# Reading a Binder for Flavin Reductase, One Mutant at a Time

The target is flavin reductase from Pseudomonas amygdali.

Target sequence: MDQQKGFRNALGAFATGVTVVTAVTTAGEKIGLTANSFSSVSLSPQLVQVSIARSLRSFPLLSEVESFAINLLSEDQLDLCMRFAKQGEDKWQGLEVEPSEAGAVLLPGRLGHFDCRVWARYDGGDHLILVGEVLNYHVCPNAAPLLFYKGCFQQFAKIA

Starting design, a minibinder: GEFENFGEEVYELFGDMTPEEFERFMEENPEIRDRYSPNQLRNFDYFVEQAEGRTFKEYFSQFDFSNLKPGGLFSSSDAYQ

Every structure and binding outcome below is computed, with a model scoring the interface in silico, and none is measured.

## 1. p.Asn67Tyr, p.Lys69Ser, p.Pro70Val

The reference is the best design so far, at first the starting design, and only a mutant that outscores it takes its place. All three substitutions fall in the binder's long loop after helix 5. Asn67 packs on the target's Leu33 and Ala35, pairs backbone to backbone with Asn36, and hydrogen-bonds through its side chain to the backbone of Ala53. Lys69 forms a salt bridge with target Asp126, and Pro70 packs on Leu11. Can larger, smaller and greasier replacements do as well?

Prediction: computed binding goes down, and the reference stays. Tyr67 keeps only a backbone hydrogen bond, now to target His127. Ser69 makes slight contact with Leu11 and Asn36, while Val70 packs on Asn36 and Phe148. Serine has no charge to offer Asp126, which may be part of the loss.

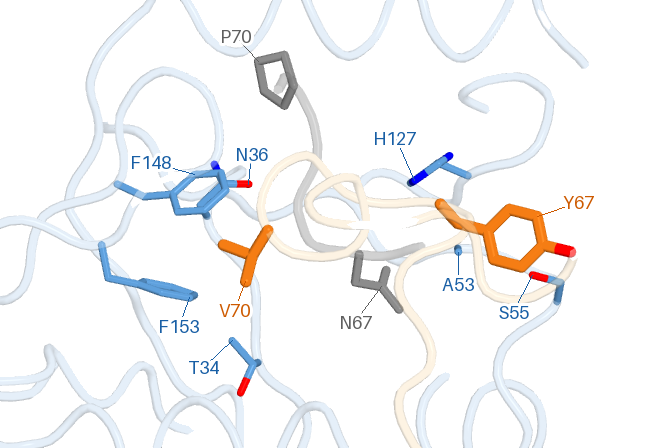
Close-up of p.Asn67Tyr and p.Pro70Val near target Thr34, Asn36, Ala53, Ser55, His127, Phe148 and Phe153, with the old side chains gray, the new ones orange and the target's residues blue. Each close-up shows one of several predicted models, with close polar atoms joined by dashes; the text follows the consensus of the predictions, so the two can differ.

## 2. p.Gln62Leu, p.Phe65Trp, p.Asn67Leu

Gln62, in helix 5, hydrogen-bonds to target Lys86, packs on it, and pairs its backbone with Gln87. Phe65 packs on target Met82 and Ala85. Asn67 is as before. What happens when all three side chains become large and mostly hydrophobic?

Prediction: the mutant is level with the reference, which is kept. Leu62 retains the packing and the backbone pairing but not the side-chain hydrogen bond. Trp65 has no steady contact, and Leu67 packs on target Leu33 and Leu56. The whole binder shifts, and the contacts alone do not explain why these losses cost so little.

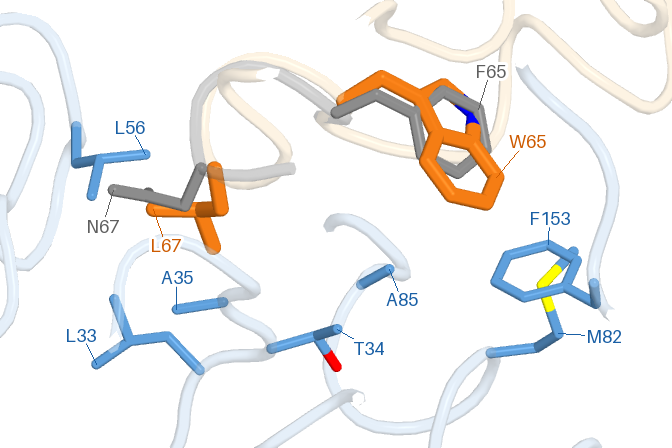
Close-up of p.Asn67Leu and p.Phe65Trp near target Leu33, Thr34, Ala35, Leu56, Met82, Ala85 and Phe153.

## 3. p.Tyr46Val, p.Lys69His, p.Pro70Tyr

Tyr46, in helix 4, packs on target Leu78, Asp79 and Met82 and hydrogen-bonds to Asp79. Lys69 and Pro70 make the contacts described in the first mutant. Does a big aromatic ring at 70 make up for a small side chain at 46?

Prediction: the mutant is far inferior by the score, so the reference holds. Tyr70 does spread over target Arg8, Asn9, Gly12, Phe148, Lys150 and Gly151, and His69 hydrogen-bonds to His127. Val46, however, reaches only Leu78. Valine is smaller and cannot hydrogen-bond to Asp79, a likely contributor.

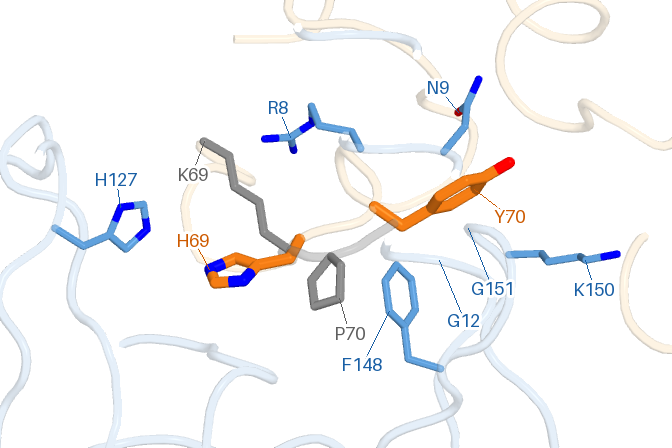
Close-up of p.Pro70Tyr and p.Lys69His near target Arg8, Asn9, Gly12, His127, Phe148, Lys150 and Gly151.

## 4. p.Gln50Gly, p.Tyr59Met

Both residues sit at the edge of the interface. Gln50, in helix 4, lightly touches target Asp79, and Tyr59, in helix 5, lightly touches Met82. How much can such faint contacts matter?

Prediction: the mutant strongly underperforms in silico, and the reference is unchanged. Neither new residue has a steady target contact, and the unchanged Tyr46 loses its hydrogen bond to Asp79. These small changes do not fully account for so large a drop.

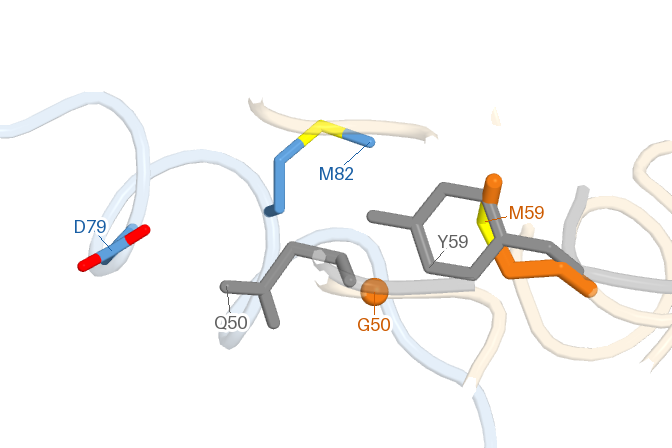
Close-up of p.Gln50Gly and p.Tyr59Met near target Asp79 and Met82.

## 5. p.Phe63Tyr, p.Asn67Leu

Phe63 packs on target Met82, Ala85 and Lys86, while its backbone hydrogen-bonds to Gln87. Asn67 again holds its place by Leu33, Ala35, Asn36 and Ala53. Does an added hydroxyl at 63 sit well beside leucine at 67?

Prediction: this pair is expected to hurt, and the reference remains. Tyr63 keeps the packing but loses the backbone hydrogen bond. Leu67 only grazes Phe148, the binder shifts, and neighboring Leu68 loses target Thr34, Ala35 and Asn36. Leucine cannot replace asparagine's polar contact, but the second mutant carries the same leucine without a drop, so the cause stays open.

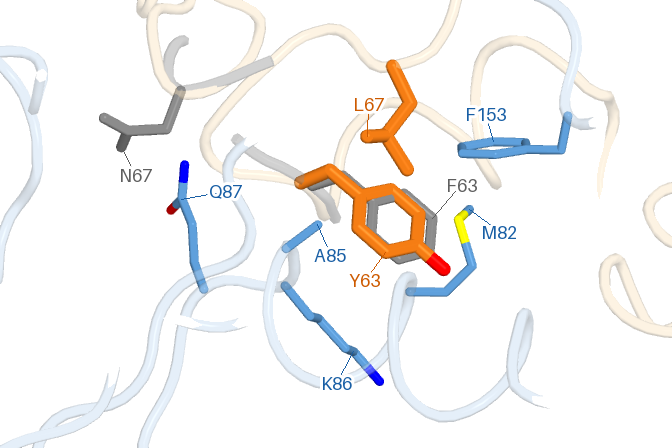
Close-up of p.Asn67Leu and p.Phe63Tyr near target Met82, Ala85, Lys86, Gln87 and Phe153.

## 6. p.Ile32Val, p.Gln50Lys

Ile32, in helix 3, has no steady target contact. Gln50 has its faint touch on target Asp79. What might a positive charge do there?

Prediction: computed binding goes up, and this mutant becomes the new reference. Lys50 forms a salt bridge with Asp79, Val32 still touches nothing steadily, and the unchanged Pro70 now packs on target Arg8 and Gly12. The pairing of opposite charges is a plausible reason, though the two substitutions are not tested apart.

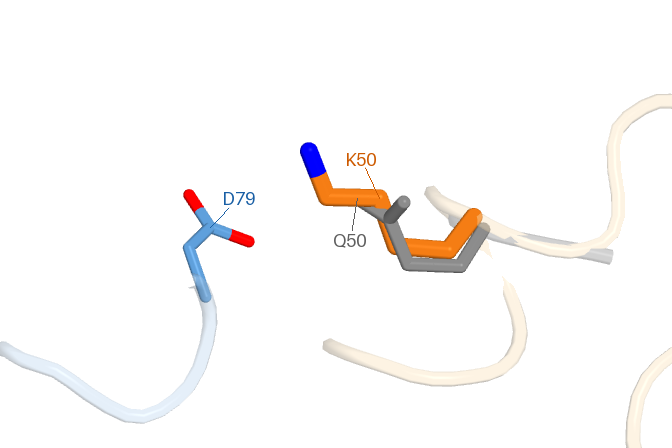
Close-up of p.Gln50Lys near target Asp79.

## 7. p.Glu2Leu, p.Tyr46His, p.Ser66Ala

Glu2 has no steady target contact. Tyr46 packs on Leu78, Asp79 and Met82 and hydrogen-bonds to Asp79. Ser66 uses its backbone to hydrogen-bond to target His127. Can histidine, also aromatic and polar, stand in for tyrosine?

Prediction: the mutant is much inferior by the score, and the reference stands. The model does not settle on a trustworthy placement for this binder, so its new contacts cannot be read, nor the drop traced to any one substitution.

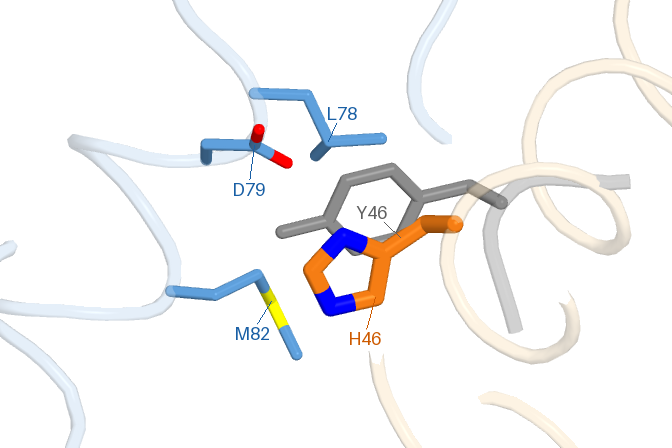
Close-up of p.Tyr46His near target Leu78, Asp79 and Met82.

## 8. p.Asn39Ser, p.Asn67Ser

Asn39, in helix 4, packs on and hydrogen-bonds to target Gln154, and its side chain also bonds to the backbone of Gln155. Asn67 now packs on Ala53 as well as Leu33 and Ala35, with its hydrogen bonds intact. Is a shorter polar side chain enough at both places?

Prediction: the mutant underperforms the reference in silico and is set aside. Ser39 keeps Gln154 but loses Gln155. Ser67 keeps its hydrogen bonds to Asn36 and Ala53 but packs only on Ala35. Serine is polar yet smaller, so lost reach probably matters.

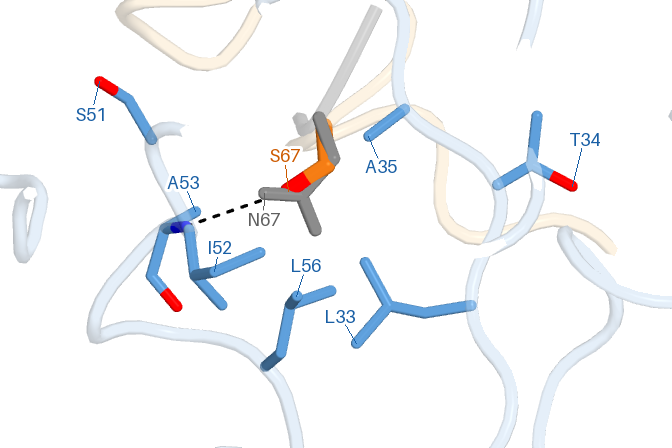
Close-up of p.Asn67Ser near target Leu33, Thr34, Ala35, Ser51, Ile52, Ala53 and Leu56.

## 9. p.Glu4Tyr, p.Glu8Asp, p.Phe65Tyr

Near the binder's start, Glu4 packs on and hydrogen-bonds to target Asn9. Glu8, in helix 1, packs on Lys5 and forms a salt bridge with Arg8. Phe65 packs on Met82 and Ala85. Which of these roles survive?

Prediction: computed binding goes down sharply, leaving the reference in place. Asp8 does well on paper, with a salt bridge to target Lys5 and a hydrogen bond to Asn9. Tyr4 only brushes Lys150, and Tyr65 has no steady contact. The lost contacts at 4 and 65 may contribute, but Trp65 also lost its packing without a drop.

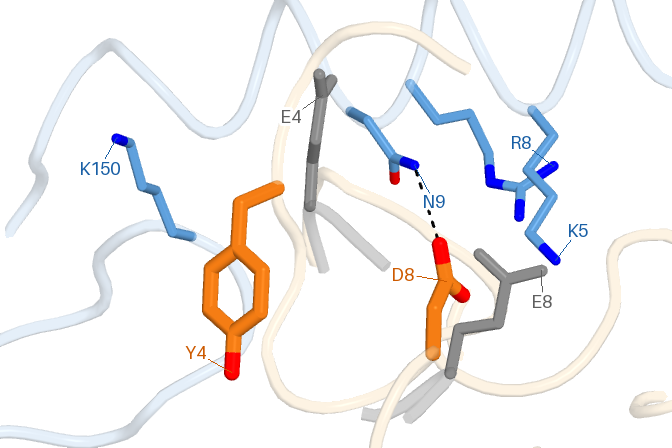
Close-up of p.Glu8Asp and p.Glu4Tyr near target Lys5, Arg8, Asn9 and Lys150.

## 10. p.Gln40Arg, p.Tyr59Met

Gln40, in helix 4, just reaches target Cys152, and Tyr59 just reaches Met82. Does a charge at 40 help, with methionine at 59?

Prediction: the mutant is expected to hurt badly, and the reference is retained. Arg40 touches Cys152 as faintly as glutamine did, and Met59 has no steady contact. Asn43 gains packing on Cys152, and the backbone of Ser61 gains a hydrogen bond to Gln87. The contacts leave the large drop unexplained.

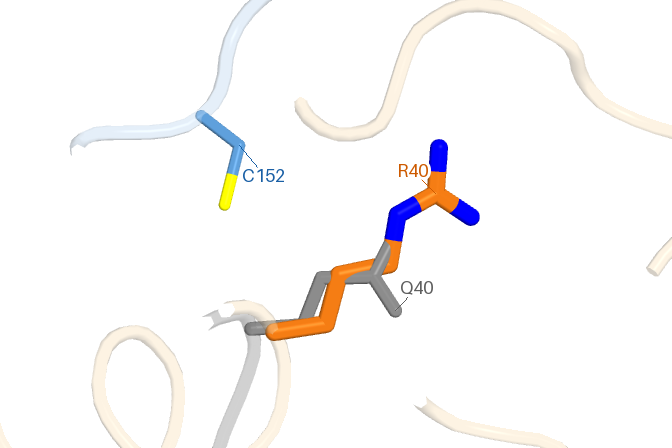
Close-up of p.Gln40Arg near target Cys152.

## 11. p.Tyr46Ile, p.Phe47Val, p.Tyr80Thr

Tyr46 has its packing and its Asp79 hydrogen bond. Its neighbor Phe47 lightly touches target Met82, and Tyr80, near the binder's end, packs on Arg8. What if all three aromatic rings go?

Prediction: the mutant is inferior by a wide margin, and the reference persists. Ile46 packs only on Leu78, while Val47 and Thr80 have no steady target contact. Isoleucine is hydrophobic but cannot hydrogen-bond to Asp79, which may account for part of the loss.

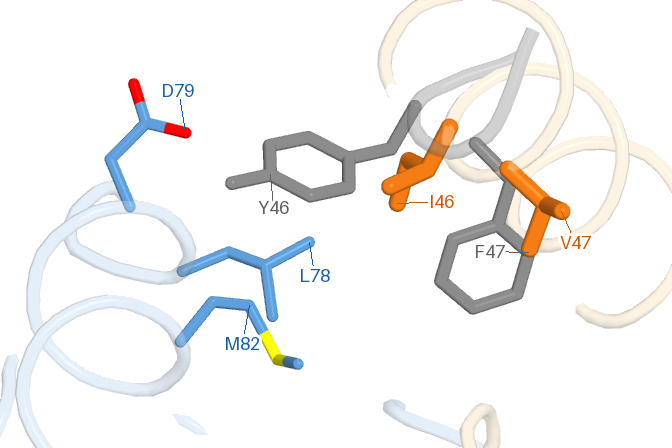
Close-up of p.Tyr46Ile and p.Phe47Val near target Leu78, Asp79 and Met82.

## 12. p.Asn43Thr, p.Phe63Tyr

Asn43, in helix 4, packs on target Phe153 and hydrogen-bonds through its side chain to that residue's backbone. Phe63 packs on Met82, Ala85 and Lys86, with its backbone bonded to Gln87. Can threonine, also polar, do asparagine's job?

Prediction: the mutant falls far behind in silico, and the reference keeps its place. Thr43 only skims Cys152 and Phe153, without the hydrogen bond. Tyr63 keeps its packing but not the backbone bond, and Leu68 loses Phe153. Threonine's smaller side chain may fall short here.

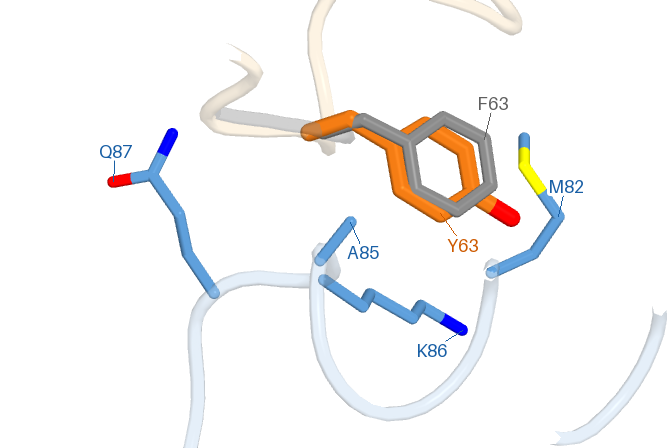
Close-up of p.Phe63Tyr near target Met82, Ala85, Lys86 and Gln87.

## 13. p.Glu2Tyr, p.Glu8Gln, p.Ser66Asp

Glu2 has no steady target contact, Glu8 packs on Lys5 and forms its salt bridge with Arg8, and Ser66 has its backbone bond to His127. Does a new acid at 66 offset the charge removed at 8?

Prediction: computed binding goes down, so the reference is not replaced. Asp66 gains a hydrogen bond to target Ser55 and keeps the backbone bond, and Tyr2 stays clear of the target. Gln8 merely brushes Met1, Lys5 and Asn9. Glutamine is neutral, so losing the attraction to basic residues is a likely factor.

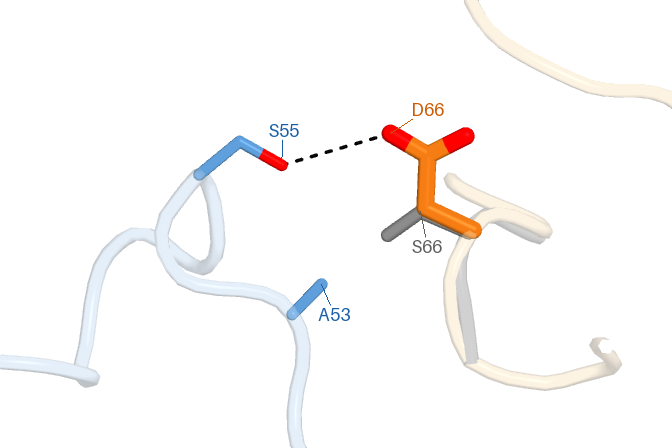
Close-up of p.Ser66Asp near target Ala53 and Ser55.

## 14. p.Gly7Met, p.Pro70Gly, p.Leu73Asp

Gly7, in helix 1, lightly touches target Gly151. Pro70 packs on Arg8 and Gly12, and Leu73, further along the loop, packs on Phe148 and Gly151. What follows when bulk moves to 7 and a negative charge arrives at 73?

Prediction: the mutant outperforms the reference and replaces it. Met7 packs on target Phe148 and Gly151 and pairs its backbone with Gly151. Gly70 also pairs its backbone with Gly151, and Asp73 forms a salt bridge with Arg8. Opposite charges at 73 and hydrophobic bulk at 7 plausibly help, but no mutant separates the three.

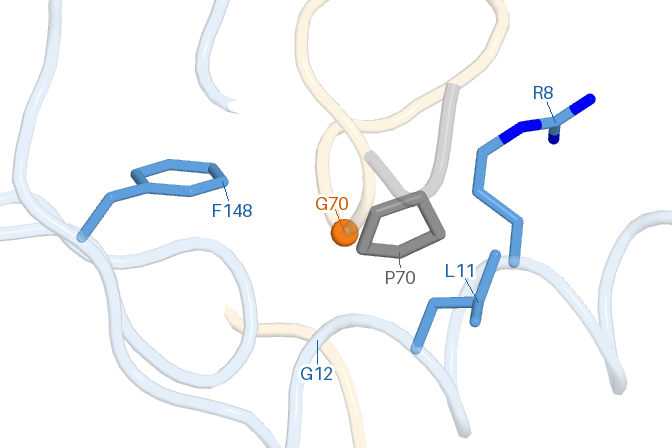
Close-up of p.Pro70Gly near target Arg8, Leu11, Gly12 and Phe148.

## 15. p.Leu68Pro, p.Gln81Arg

Leu68, in the long loop, packs on target Asn36, Phe148 and Phe153. Gln81, the last residue, has no steady contact. Can proline fill leucine's place?

Prediction: the mutant is far inferior by the score, and the reference endures. Pro68 packs on target Ser37 and His127 instead, and Arg81 still touches nothing steadily. The binder shifts, and Ser61 and Ser66 lose their backbone bonds to Gln87 and His127. Losing leucine's hydrophobic contact with two phenylalanines probably matters.

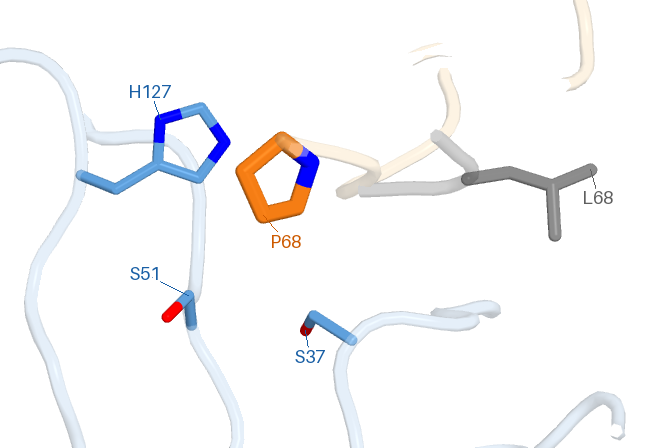
Close-up of p.Leu68Pro near target Ser37, Ser51 and His127.

## 16. p.Phe3Leu, p.Val10Ile, p.Arg54Gln

None of these three binder residues has a steady target contact. Does changing them matter at all?

Prediction: computed binding is essentially unchanged, and the reference carries on. Leu3 packs on the target's Ala10, while Ile10 and Gln54 remain without steady contacts. Phe47 gains Phe153, and Gln62 gains a hydrogen bond to Lys86. Such peripheral gains seem to add little.

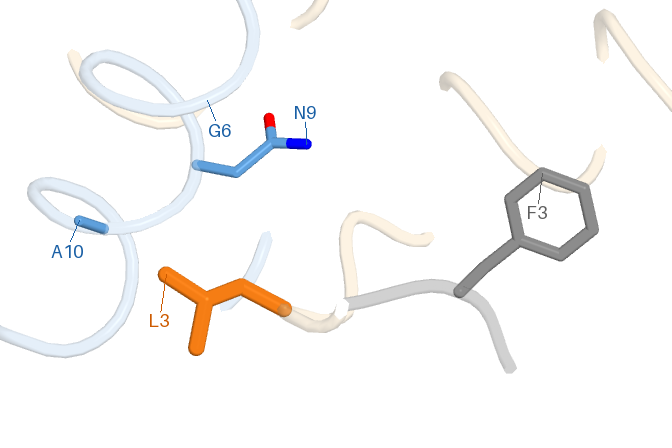
Close-up of p.Phe3Leu near target Gly6, Asn9 and Ala10.

## 17. p.Phe44Ile, p.Asp78Glu

Phe44, in helix 4, and Asp78, near the binder's end, both lack steady target contacts. Is the score sensitive to them?

Prediction: the mutant roughly ties with the reference, which stays. Neither new residue meets the target steadily. Elsewhere, Met7 gains Phe153, Gln40 gains Cys152 and Asn67 gains Ile52, with no clear benefit. Both substitutions are conservative in character, which fits the small effect.

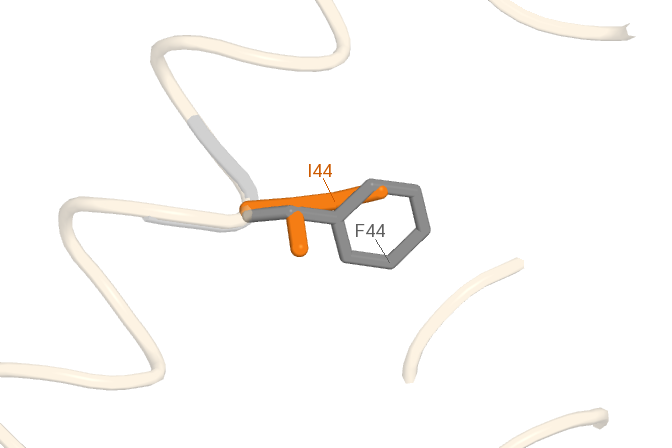
Close-up of p.Phe44Ile, where no target residue is close enough to be drawn.

## 18. p.Lys69Pro, p.Asp78Glu

Lys69 now packs on target Leu11 and His127, hydrogen-bonds to His127, and uses its backbone to bond to Asn36. Asp78 has no steady contact. Is the lysine needed?

Prediction: the two are about equal in silico, so the reference is kept. Pro69 packs on Leu11 and bonds through its backbone to Arg8, and Glu78 touches nothing steadily. Glu8 gains a salt bridge with Lys5, and Met7 gains Phe153, which may offset what the lysine gave.

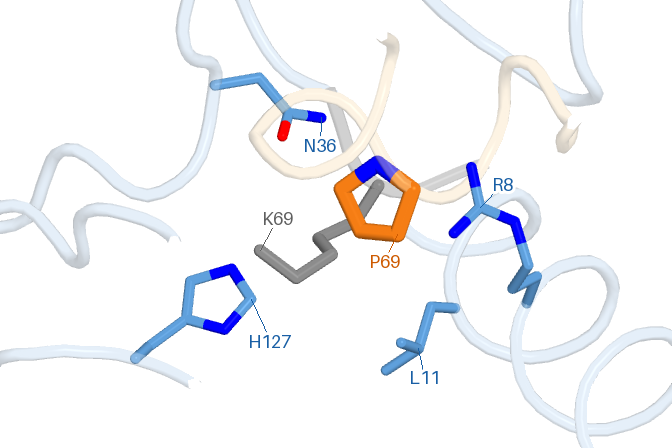
Close-up of p.Lys69Pro near target Arg8, Leu11, Asn36 and His127.

## The best design

The overall best is the fourteenth mutant, which also carries the sixth's substitutions: p.Gly7Met, p.Ile32Val, p.Gln50Lys, p.Pro70Gly and p.Leu73Asp. It is predicted to be far superior to the starting design, with a confidently modelled interface.

Final design: GEFENFMEEVYELFGDMTPEEFERFMEENPEVRDRYSPNQLRNFDYFVEKAEGRTFKEYFSQFDFSNLKGGGDFSSSDAYQ

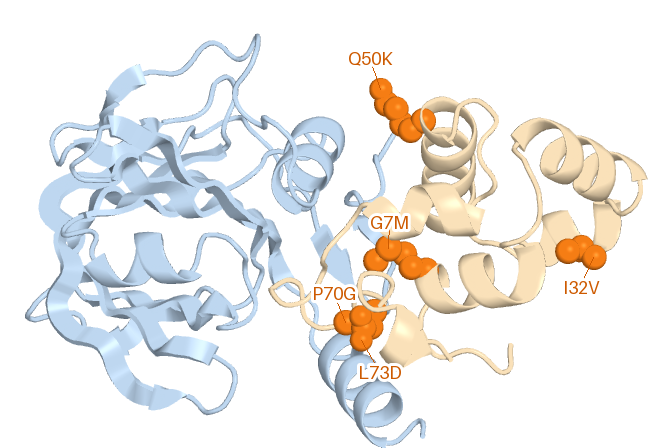
The whole final complex, with the target pale blue, the binder pale orange, and the side chains that differ from the starting design shown as orange spheres.

## What this target wants from a binder

The predictions favor tyrosine at 46, packed on Leu78 and Met82 and bonded to Asp79. Valine, histidine and isoleucine there all come with large drops, though always alongside other substitutions. They also favor lysine at 50, opposite Asp79.

Position 43 favors asparagine for its bond to the backbone of Phe153, and 39 appears to prefer it over serine. Position 68 favors leucine against Phe148 and Phe153, and proline is best avoided. At 63, phenylalanine looks safer than tyrosine. At 67, asparagine has not been beaten, although leucine once ties.

Charge should suit the basic patch of Lys5 and Arg8: an acid at 8 and aspartate at 73. Methionine at 7 and glycine at 70 belong to the same improved mutant, so their separate worth is unknown. Position 69 seems tolerant, since proline ties there. Tyr59 is best left alone, because both mutants with methionine there fall sharply, for reasons the contacts do not show.